Student: The target is a ribosomal protein eL8/eL30/eS12/Gadd45 domain-containing protein from Bacilli.

Target sequence: MHDNRQKVLNLLGLARRANKLVTGQDLVLAAIRKQKVALVFLAHDGGASSQKKFTDKAHFYQIPLVTDFTRDELTNATGMARSVIGVNDQGFAKQMKAYLRKQEDDT

Starting nanobody, numbered sequentially: QVQLVESGGGMVQPGGSLRLSCAASGFTFRSYSMSWVRRAPGKGPEWVSTIHPYSDHTDYADSVKGRFTISRDNAKNTLYLQMNSLKPEDTALYYCAKRSILYPGYYKYWGQGTQVTVSS

Backbone model:
């Protein structure tokens, strides 16, 4: 089959229904600083300053940050119109990272 | 092993154009965001542009918007940067970089760079 991207999007939907997401730019930034988020998704079609701010903070606090998805993809997966989403559950985050790492292993 | 080889640099007068290329191998090129980064004399690395996989979205630094166009040819595993209306400030060594999926603020793989010199 094919698309580990779609598997990640499906897991985001499940994580939303399980109340395991943090949303809102200020709340996600606070969660990054406090190490209370395991994985962050930032839509790549947001503003350049938002991209830099989250990329710099995620890098500093060593939180994985995924920018491979559009706002529409994240919105469709979660049912929320959001450009940034934090996953605060280790189980969901681990599975999402596993699918993303398989994509990196294609070489 | 990942290899990135930049080419297409040279000397050009202000207002001129150049097209940079980056030949990629050792990874599934179409699956990754790819970036151009430049380093001007006496300055640190400056992000120039990124093209994302699976969408047609491209991002540009404010200093190059409207003048530079990033593109890719997934069949040839090649990344491009069309540079128009070149200015002396664009003089730099230009690098092709593969972005990490989980840590995009960290560029693990770089090419050797190709020199662009814009002089009046």
């Amino acid at each position: 089959m094919h698309d580990n991207r779609q598997k990640v999007l499906n897991l985001l939907g499940l994580a939303r229904r399980a109340n395991k997401l943090v949303t809102g730019q200020d709340l996600v930034l606070a969660a990054i600083r406090k190490q209370k988020v395991a994985l962050v998704f930032l839509a790549h079609d947001g503003g350049a300053s938002s991209q830099k701010k989250f990329t710099d903070k995620a890098h500093f606090y060593q939180i994985p940050l995924v920018t491979d998805f559009t706002r529409d993809e994240l919105t469709n997966a979660t049912g929320m119109a959001r450009s940034v989403i934090g996953v605060n559950d280790q189980g969901f985050a681990k599975q999402m990272k596993a699918y993303l790492r398989k994509q990196e292993d294609d070489t | 092993q990942v290899q990135l080889v930049e080419s297409g640099g040279g000397m050009v007068q202000p207002g001129g154009s150049l097209r940079l290329s980056c030949a990629a191998s050792g990874f599934t090129f179409r699956s990754y965001s790819m970036s151009w980064v430049r380093r001007a004399p006496g300055k640190g690395p400056e992000w120039v542009s990124t093209i994302h996989p699976y969408s047609d979205h491209t991002d540009y630094a404010d200093s190059v918007k409207g003048r530079f166009t990033i593109s890719r040819d997934n069949a040839k595993n090649t990344l491009y940067l069309q540079m128009n209306s070149l200015k002396p400030e664009d003089t730099a060594l230009y690098y092709c970089a593969k972005r990490s999926i989980l840590y995009p603020g960290y560029y693990k793989y770089w090419g050797q760079g190709t020199q662009v010199t814009v002089s009046s």

Tutor: Everything said here about structures and binding comes from computational predictions, not from measurements.

Student: The first round is His52Tyr + Tyr103Arg. The binder's His52, in CDR2, rests against target His44, and its Tyr103, in CDR3, against target Pro64. What is the predicted effect on binding?

Tutor: None, more or less, so the parent sequence stays. Tyr52 keeps target His44 and reaches Thr67, and binder Ser33 gains a hydrogen bond to target Asp68. Arg103 leaves target Pro64 and only grazes Leu65. Gains and losses may cancel.

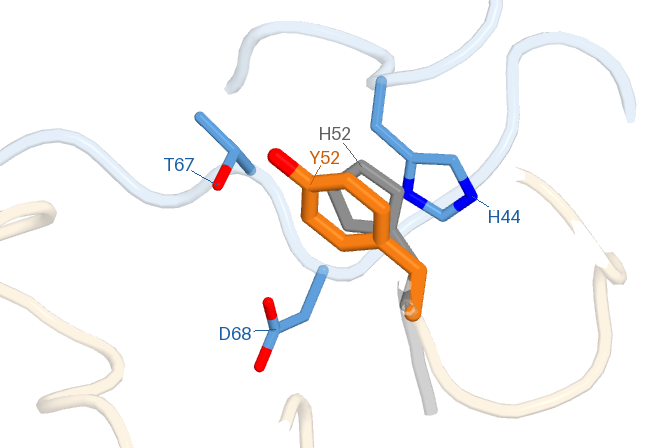
His52Tyr, with the old side chain in gray, the new one in orange and target His44, Thr67 and Asp68 in blue. Only one of the repeated predictions is pictured each time, with dashes for its possible hydrogen bonds; the description keeps to bonds found in a majority of the models.

Student: Does Tyr103Ile alone, replacing that ring on target Pro64, make the binder stickier?

Tutor: No, it is predicted to be less sticky, and the model cannot place it reliably. A short, branched isoleucine probably cannot cover proline as a flat aromatic ring does.

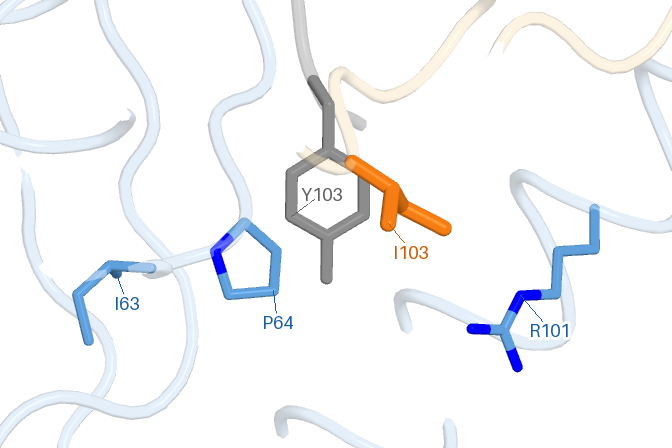
Tyr103Ile beside target Ile63, Pro64 and Arg101.

Student: Would His52Phe + Tyr103Ile, at the contacts with target His44 and Pro64, strengthen the grip?

Tutor: No, the predicted grip weakens, with no trustworthy arrangement to inspect. Tyr103Ile is already harmful alone, so this says little about phenylalanine at position 52.

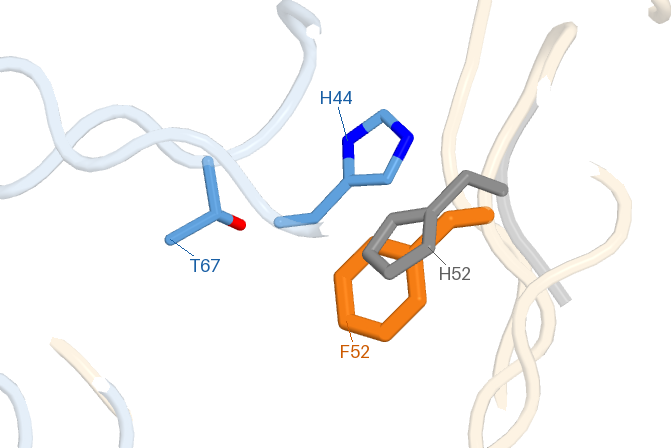
His52Phe beside target His44 and Thr67.

Student: In Thr28Ala + His52Lys, the CDR1 threonine being replaced hydrogen-bonds to the backbone of target Asp106, and the histidine meets target His44. What is the consequence for binding?

Tutor: A predicted decline, and the new contacts are uncertain. Alanine lacks the hydroxyl for that bond, and lysine puts a flexible, charged chain where a ring sat. Either could be responsible.

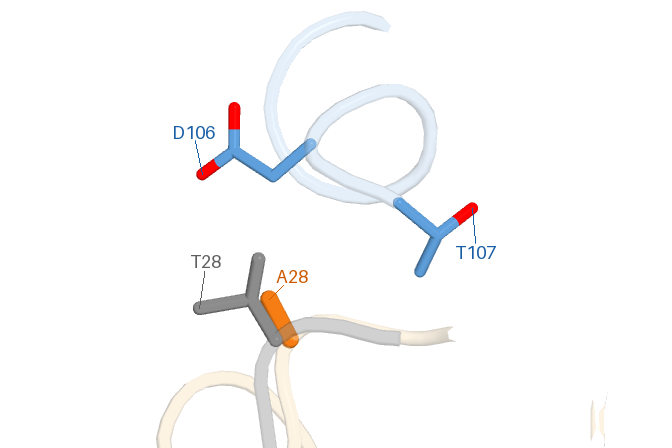
Thr28Ala, overlaid on the parent's pose, with target Asp106 and Thr107.

Student: Binder Tyr32, in CDR1, lies against target Glu104 and hydrogen-bonds to the backbone of Gln103 and Glu104. Does Tyr32Phe make it stickier?

Tutor: Yes, it is predicted to be stickier, and this becomes the parent sequence. Phe32 keeps the contact with target Glu104 and gives up the hydrogen bonds. Perhaps the ring does the useful work, and the hydroxyl's bonds do not repay the cost of removing it from water.

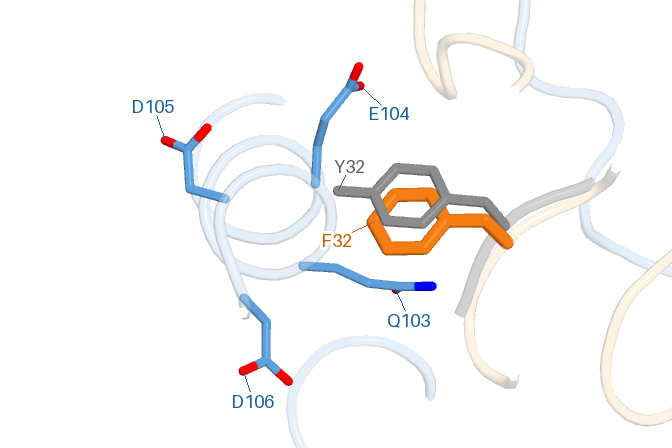
Tyr32Phe with target Gln103, Glu104, Asp105 and Asp106.

Student: Next door, binder Ser33 just brushes target Asp68. Would Ser33Arg strengthen the grip?

Tutor: No, the modelled grip is far weaker, and no dependable complex emerges. Arginine could in principle pair with aspartate, but it may be too large for the space that serine occupies.

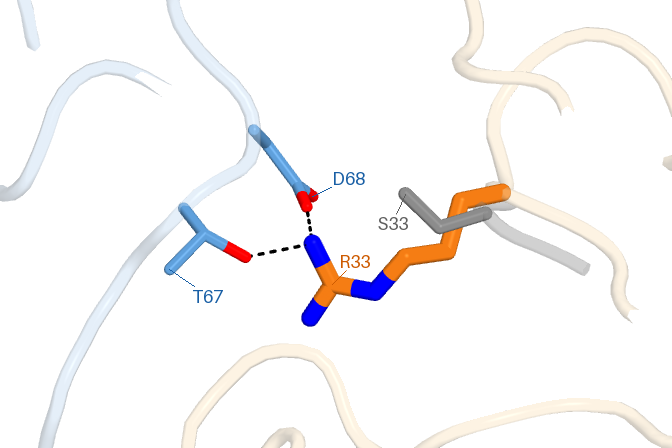
Ser33Arg near target Thr67 and Asp68.

Student: Binder Tyr54, in CDR2, leans on target Arg5, while Lys98, in CDR3, hardly reaches target Glu104. How would you sum up Tyr54Thr + Lys98His?

Tutor: A large predicted decline, with the binder's position unresolved. Threonine offers arginine no aromatic face, and histidine gives up most of the positive charge near a glutamate. The two possible costs cannot be separated here.

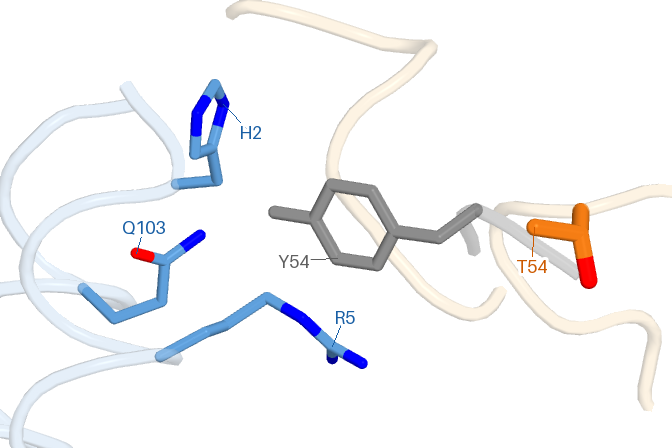
Tyr54Thr with target His2, Arg5 and Gln103.

Student: Leu102, in CDR3, nestles among target Pro64, Leu100 and Arg101, and its backbone hydrogen-bonds to that of target Leu65. Is Leu102Trp stickier?

Tutor: No, it is computed to be much less sticky and finds no convincing fit. The site seems to suit a medium-sized hydrophobic side chain, and tryptophan's bulk could pry the paired backbones apart.

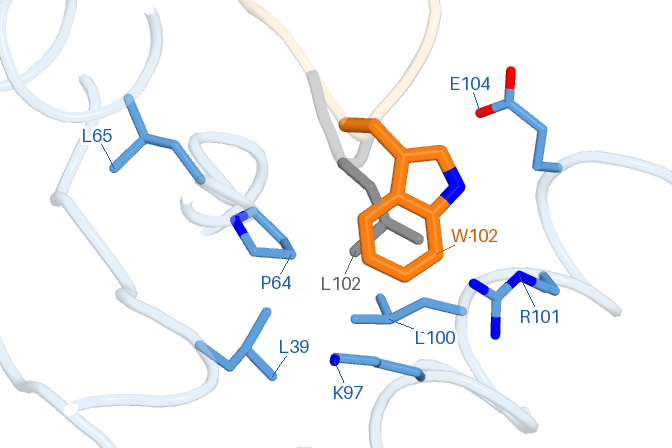
Leu102Trp among target Leu39, Pro64, Leu65, Leu100 and Arg101.

Student: Gly105, also in CDR3, makes only glancing contact with target Thr55 and His59. Would Gly105Pro tighten the hold?

Tutor: No, the predicted hold weakens sharply, and the bound structure is in doubt. Proline restricts the backbone and removes its amide hydrogen, which may distort the loop.

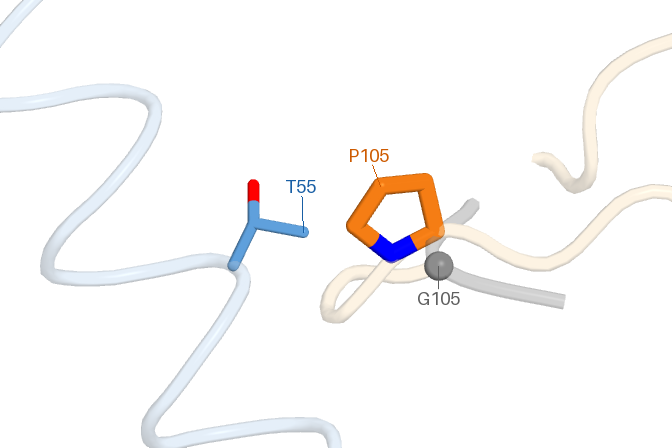
Gly105Pro, overlaid on the parent's pose, near target Thr55.

Student: Binder Ile101 contacts target Asp68, Leu100, Gln103 and Glu104, and its backbone hydrogen-bonds to Glu104. What effect does Ile101Val have?

Tutor: Essentially none is predicted, and the parent sequence stays. Valine keeps target Leu100, Glu104 and the hydrogen bond. The binder shifts, so that its Gly26 and Thr28 form backbone bonds with target Asp106 and Gln103, respectively, and its Phe27 meets Glu104. Meanwhile binder His57 loses target Asp45, and binder Leu102 loses target Leu100. The CDR1 gains may offset the lost packing.

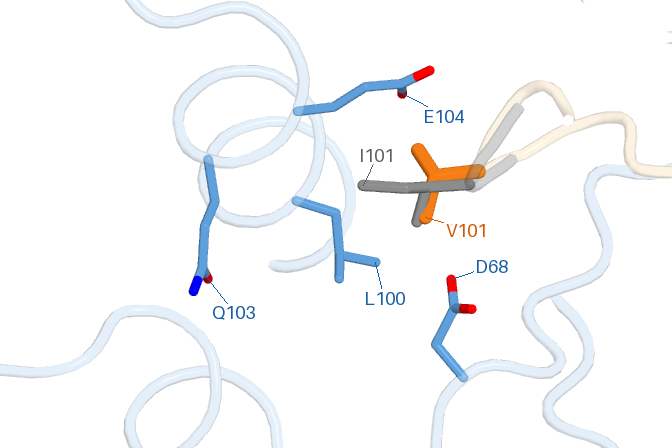
Ile101Val with target Asp68, Leu100, Gln103 and Glu104.

Student: Binder Pro104 sits against Leu65 in a target loop. Does Pro104Ser make it stickier?

Tutor: No, less sticky in the prediction, without a clear placement. Serine is more polar and flexible, so it may sacrifice both a hydrophobic contact and some of the stiffness of CDR3.

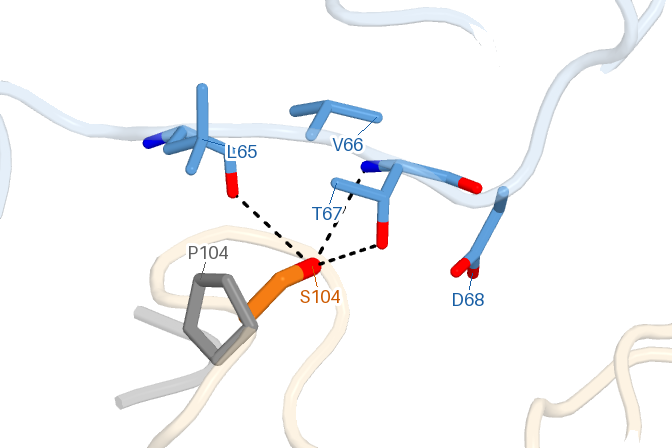
Pro104Ser beside target Leu65, Val66, Thr67 and Asp68.

Student: Would Leu102Glu, replacing the leucine among target Pro64, Leu100 and Arg101, strengthen the grip?

Tutor: No, the expected grip is far weaker, and no contacts can be read with confidence. Despite the nearby arginine, burying a charge here is probably costly. Together with the tryptophan result, this suggests that both size and hydrophobicity matter.

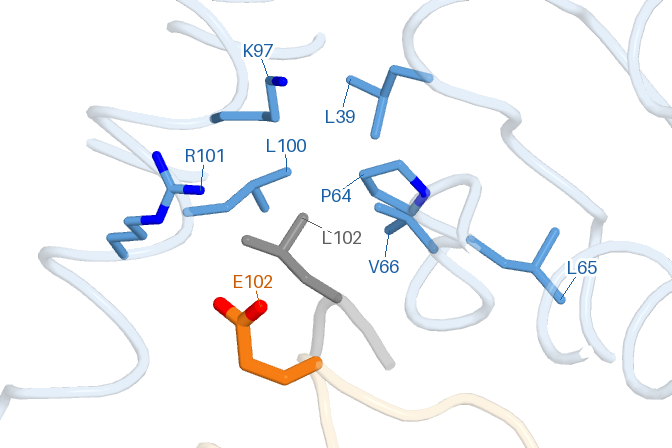
Leu102Glu, overlaid on the parent's pose, among target Pro64, Leu65, Lys97, Leu100 and Arg101.

Student: Binder Tyr103 still covers target Pro64 in the parent sequence carrying Phe32. What is the consequence of Tyr103Ile here?

Tutor: A steep predicted decline, again without a settled complex. Phe32 apparently does not make up for exchanging this ring for isoleucine.

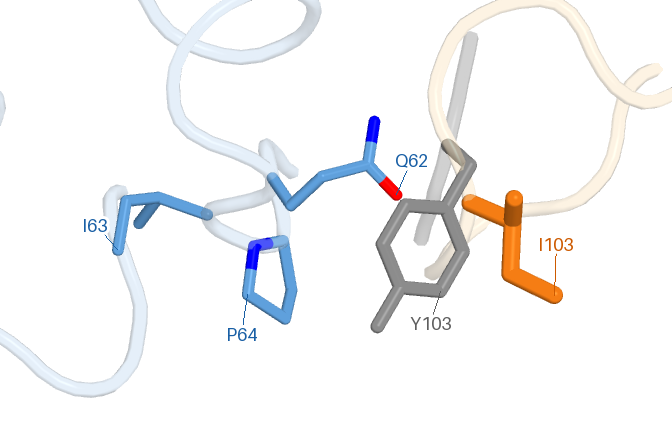
Tyr103Ile with target Gln62, Ile63 and Pro64.

Student: Does Gly105Phe, at the glycine that skims target Thr55 and His59, make the binder stickier?

Tutor: Yes, far stickier by prediction, and it joins the parent sequence. Phe105 lies against Ala58 and His59 on a target helix, probably covering surface that glycine leaves bare. Elsewhere, binder Phe32 picks up target Gln103 as Ile101 lets it go, and target Asp68 gains a hydrogen bond from binder Ser33 and a contact with Pro53. So proline's trouble here is more likely its backbone than a lack of room.

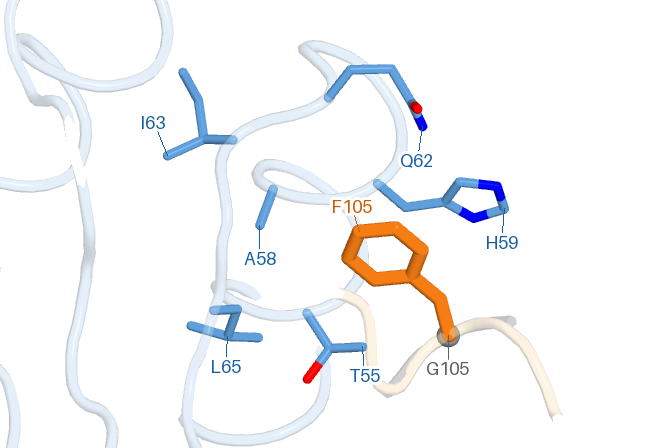
Gly105Phe with target Thr55, Ala58, His59 and Leu65.

Student: Binder Ser31, in CDR1, lightly touches target Arg5, Asp68 and Gln103, and Tyr103 remains on target Pro64. Would Ser31Asn + Tyr103Leu strengthen the grip?

Tutor: No, the modelled grip weakens greatly, leaving the geometry uncertain. Leucine may share isoleucine's shortcomings as a substitute for the ring, though Asn31 could also contribute.

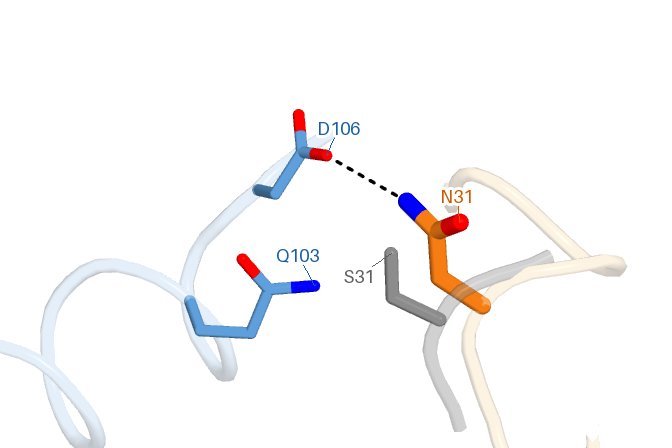
Ser31Asn near target Gln103 and Asp106.

Student: Binder Phe32 contacts target Gln103 and Glu104. Tyr106, in CDR3, rests on target His59 and hydrogen-bonds to Gln62. How does Phe32Tyr + Tyr106Gly fare?

Tutor: A large predicted decline, with no reliable structure. It restores the previously less favored tyrosine at position 32 and removes the whole side chain at 106, which may also loosen CDR3. Both plausibly hurt.

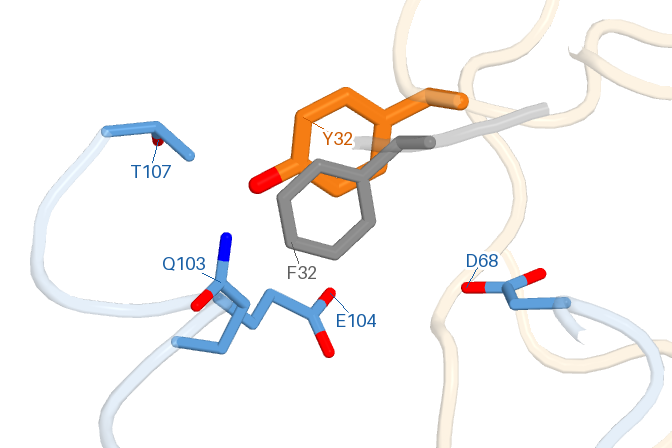
Phe32Tyr with target Asp68, Gln103, Glu104 and Thr107.

Student: Binder Thr28 now only grazes target Asp106, and His52 still meets target His44. Does Thr28Tyr + His52Tyr make it stickier?

Tutor: Yes, it is predicted to be much stickier, and both changes enter the parent sequence. Tyr28 lies against target Gln103, with a hydrogen bond between their backbones, while Tyr52 keeps target His44. Binder Lys98 settles against target Glu104, and binder Lys108 forms a salt bridge with target Asp105. The new ring at 28 may help seat the target's acidic end, but neither change is tested alone, so the credit belongs to the pair.

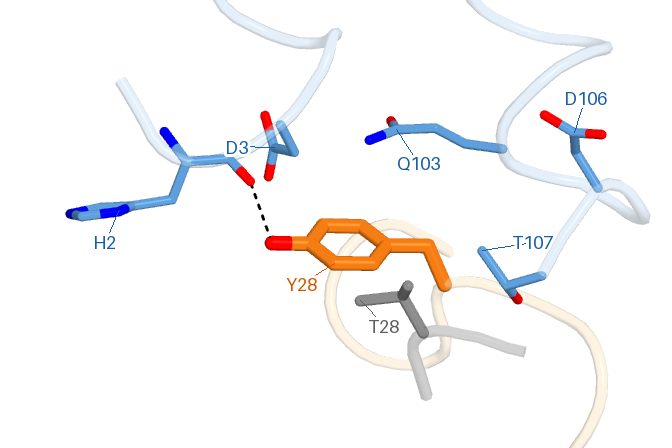
Thr28Tyr with target His2, Asp3, Gln103 and Asp106.

Student: The backbone of binder Ser31 now hydrogen-bonds to target Arg5. Would Ser31His strengthen the grip?

Tutor: No, the predicted grip weakens. His31 touches target Met1 instead. Binder Tyr28, Tyr52 and Ile101 gain contacts with target Asp106, Thr67 and Gln103, respectively. However, binder Phe32 and Lys98 lose their packing against target Gln103 and Glu104, and Ser33 loses its backbone bond to target Asp68. The larger side chain seems to disturb more useful contacts than it creates.

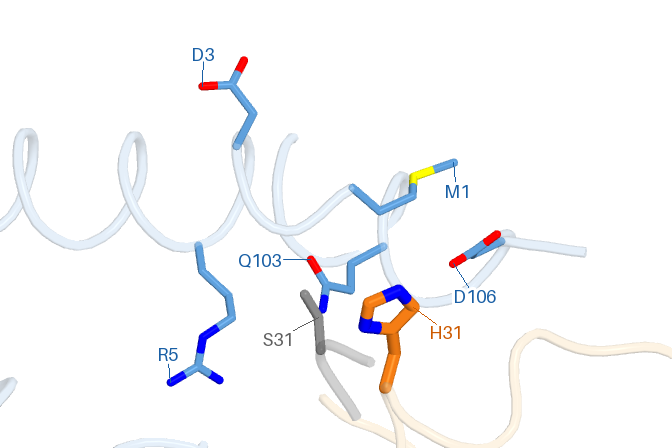
Ser31His with target Met1, Asp3, Arg5 and Gln103.

Student: Binder Tyr54 lies against target Arg5, and Arg99, in CDR3, scarcely meets target Glu104. What is the consequence of Tyr54Leu + Arg99Tyr?

Tutor: A large predicted decline, with no credible placement. Both variants that remove the ring at 54 fare badly, which suggests that target Arg5 favors an aromatic partner, but each carries a second change.

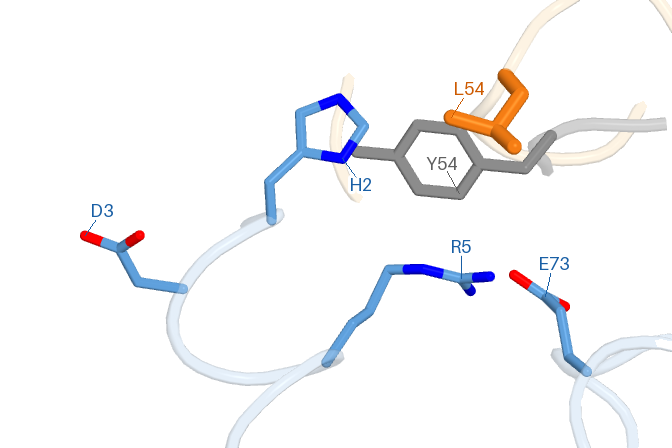
Tyr54Leu with target His2, Asp3, Arg5 and Glu73.

Student: Which design comes out best overall?

Tutor: The one carrying Thr28Tyr + Tyr32Phe + His52Tyr + Gly105Phe. It is predicted to bind far better than the start, and its interface is modelled with confidence.

Its sequence: QVQLVESGGGMVQPGGSLRLSCAASGFYFRSFSMSWVRRAPGKGPEWVSTIYPYSDHTDYADSVKGRFTISRDNAKNTLYLQMNSLKPEDTALYYCAKRSILYPFYYKYWGQGTQVTVSS

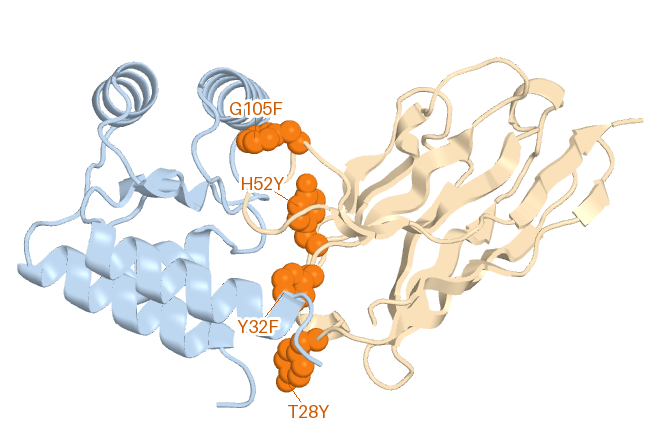
The whole final complex, with the target in pale blue, the binder in pale orange and the side chains that differ from the start as orange spheres.

Student: What does this target want from a binder?

Tutor: The predictions favor a largely hydrophobic CDR3 spread over the target's Pro64 and Leu65 and the nearby helices. Binder position 101 accepts isoleucine or valine. Position 102 prefers leucine, with its backbone bonded to target Leu65, while Tyr103 covers target Pro64 and Pro104 meets Leu65. Phenylalanine at 105, against target Ala58 and His59, gives the largest gain from a single change. Beside it, Tyr106 hydrogen-bonds to target Gln62.

In the other loops they favor aromatic rings: Phe32 against target Gln103 and Glu104 and, on the evidence of paired changes only, tyrosines at 28, 52 and 54 against target Gln103, His44 and Arg5. Small serines suit binder positions 31 and 33, by target Arg5 and Asp68. Binder Lys98 and Lys108 form modelled salt bridges at the target's acidic end, though neither is tested alone.

They disfavor bulky residues at 31 and 33, tryptophan or glutamate at 102, isoleucine and possibly leucine at 103, serine at 104 and proline at 105. An opposite charge nearby on the target is not reason enough to put a charged side chain into a close-fitting site.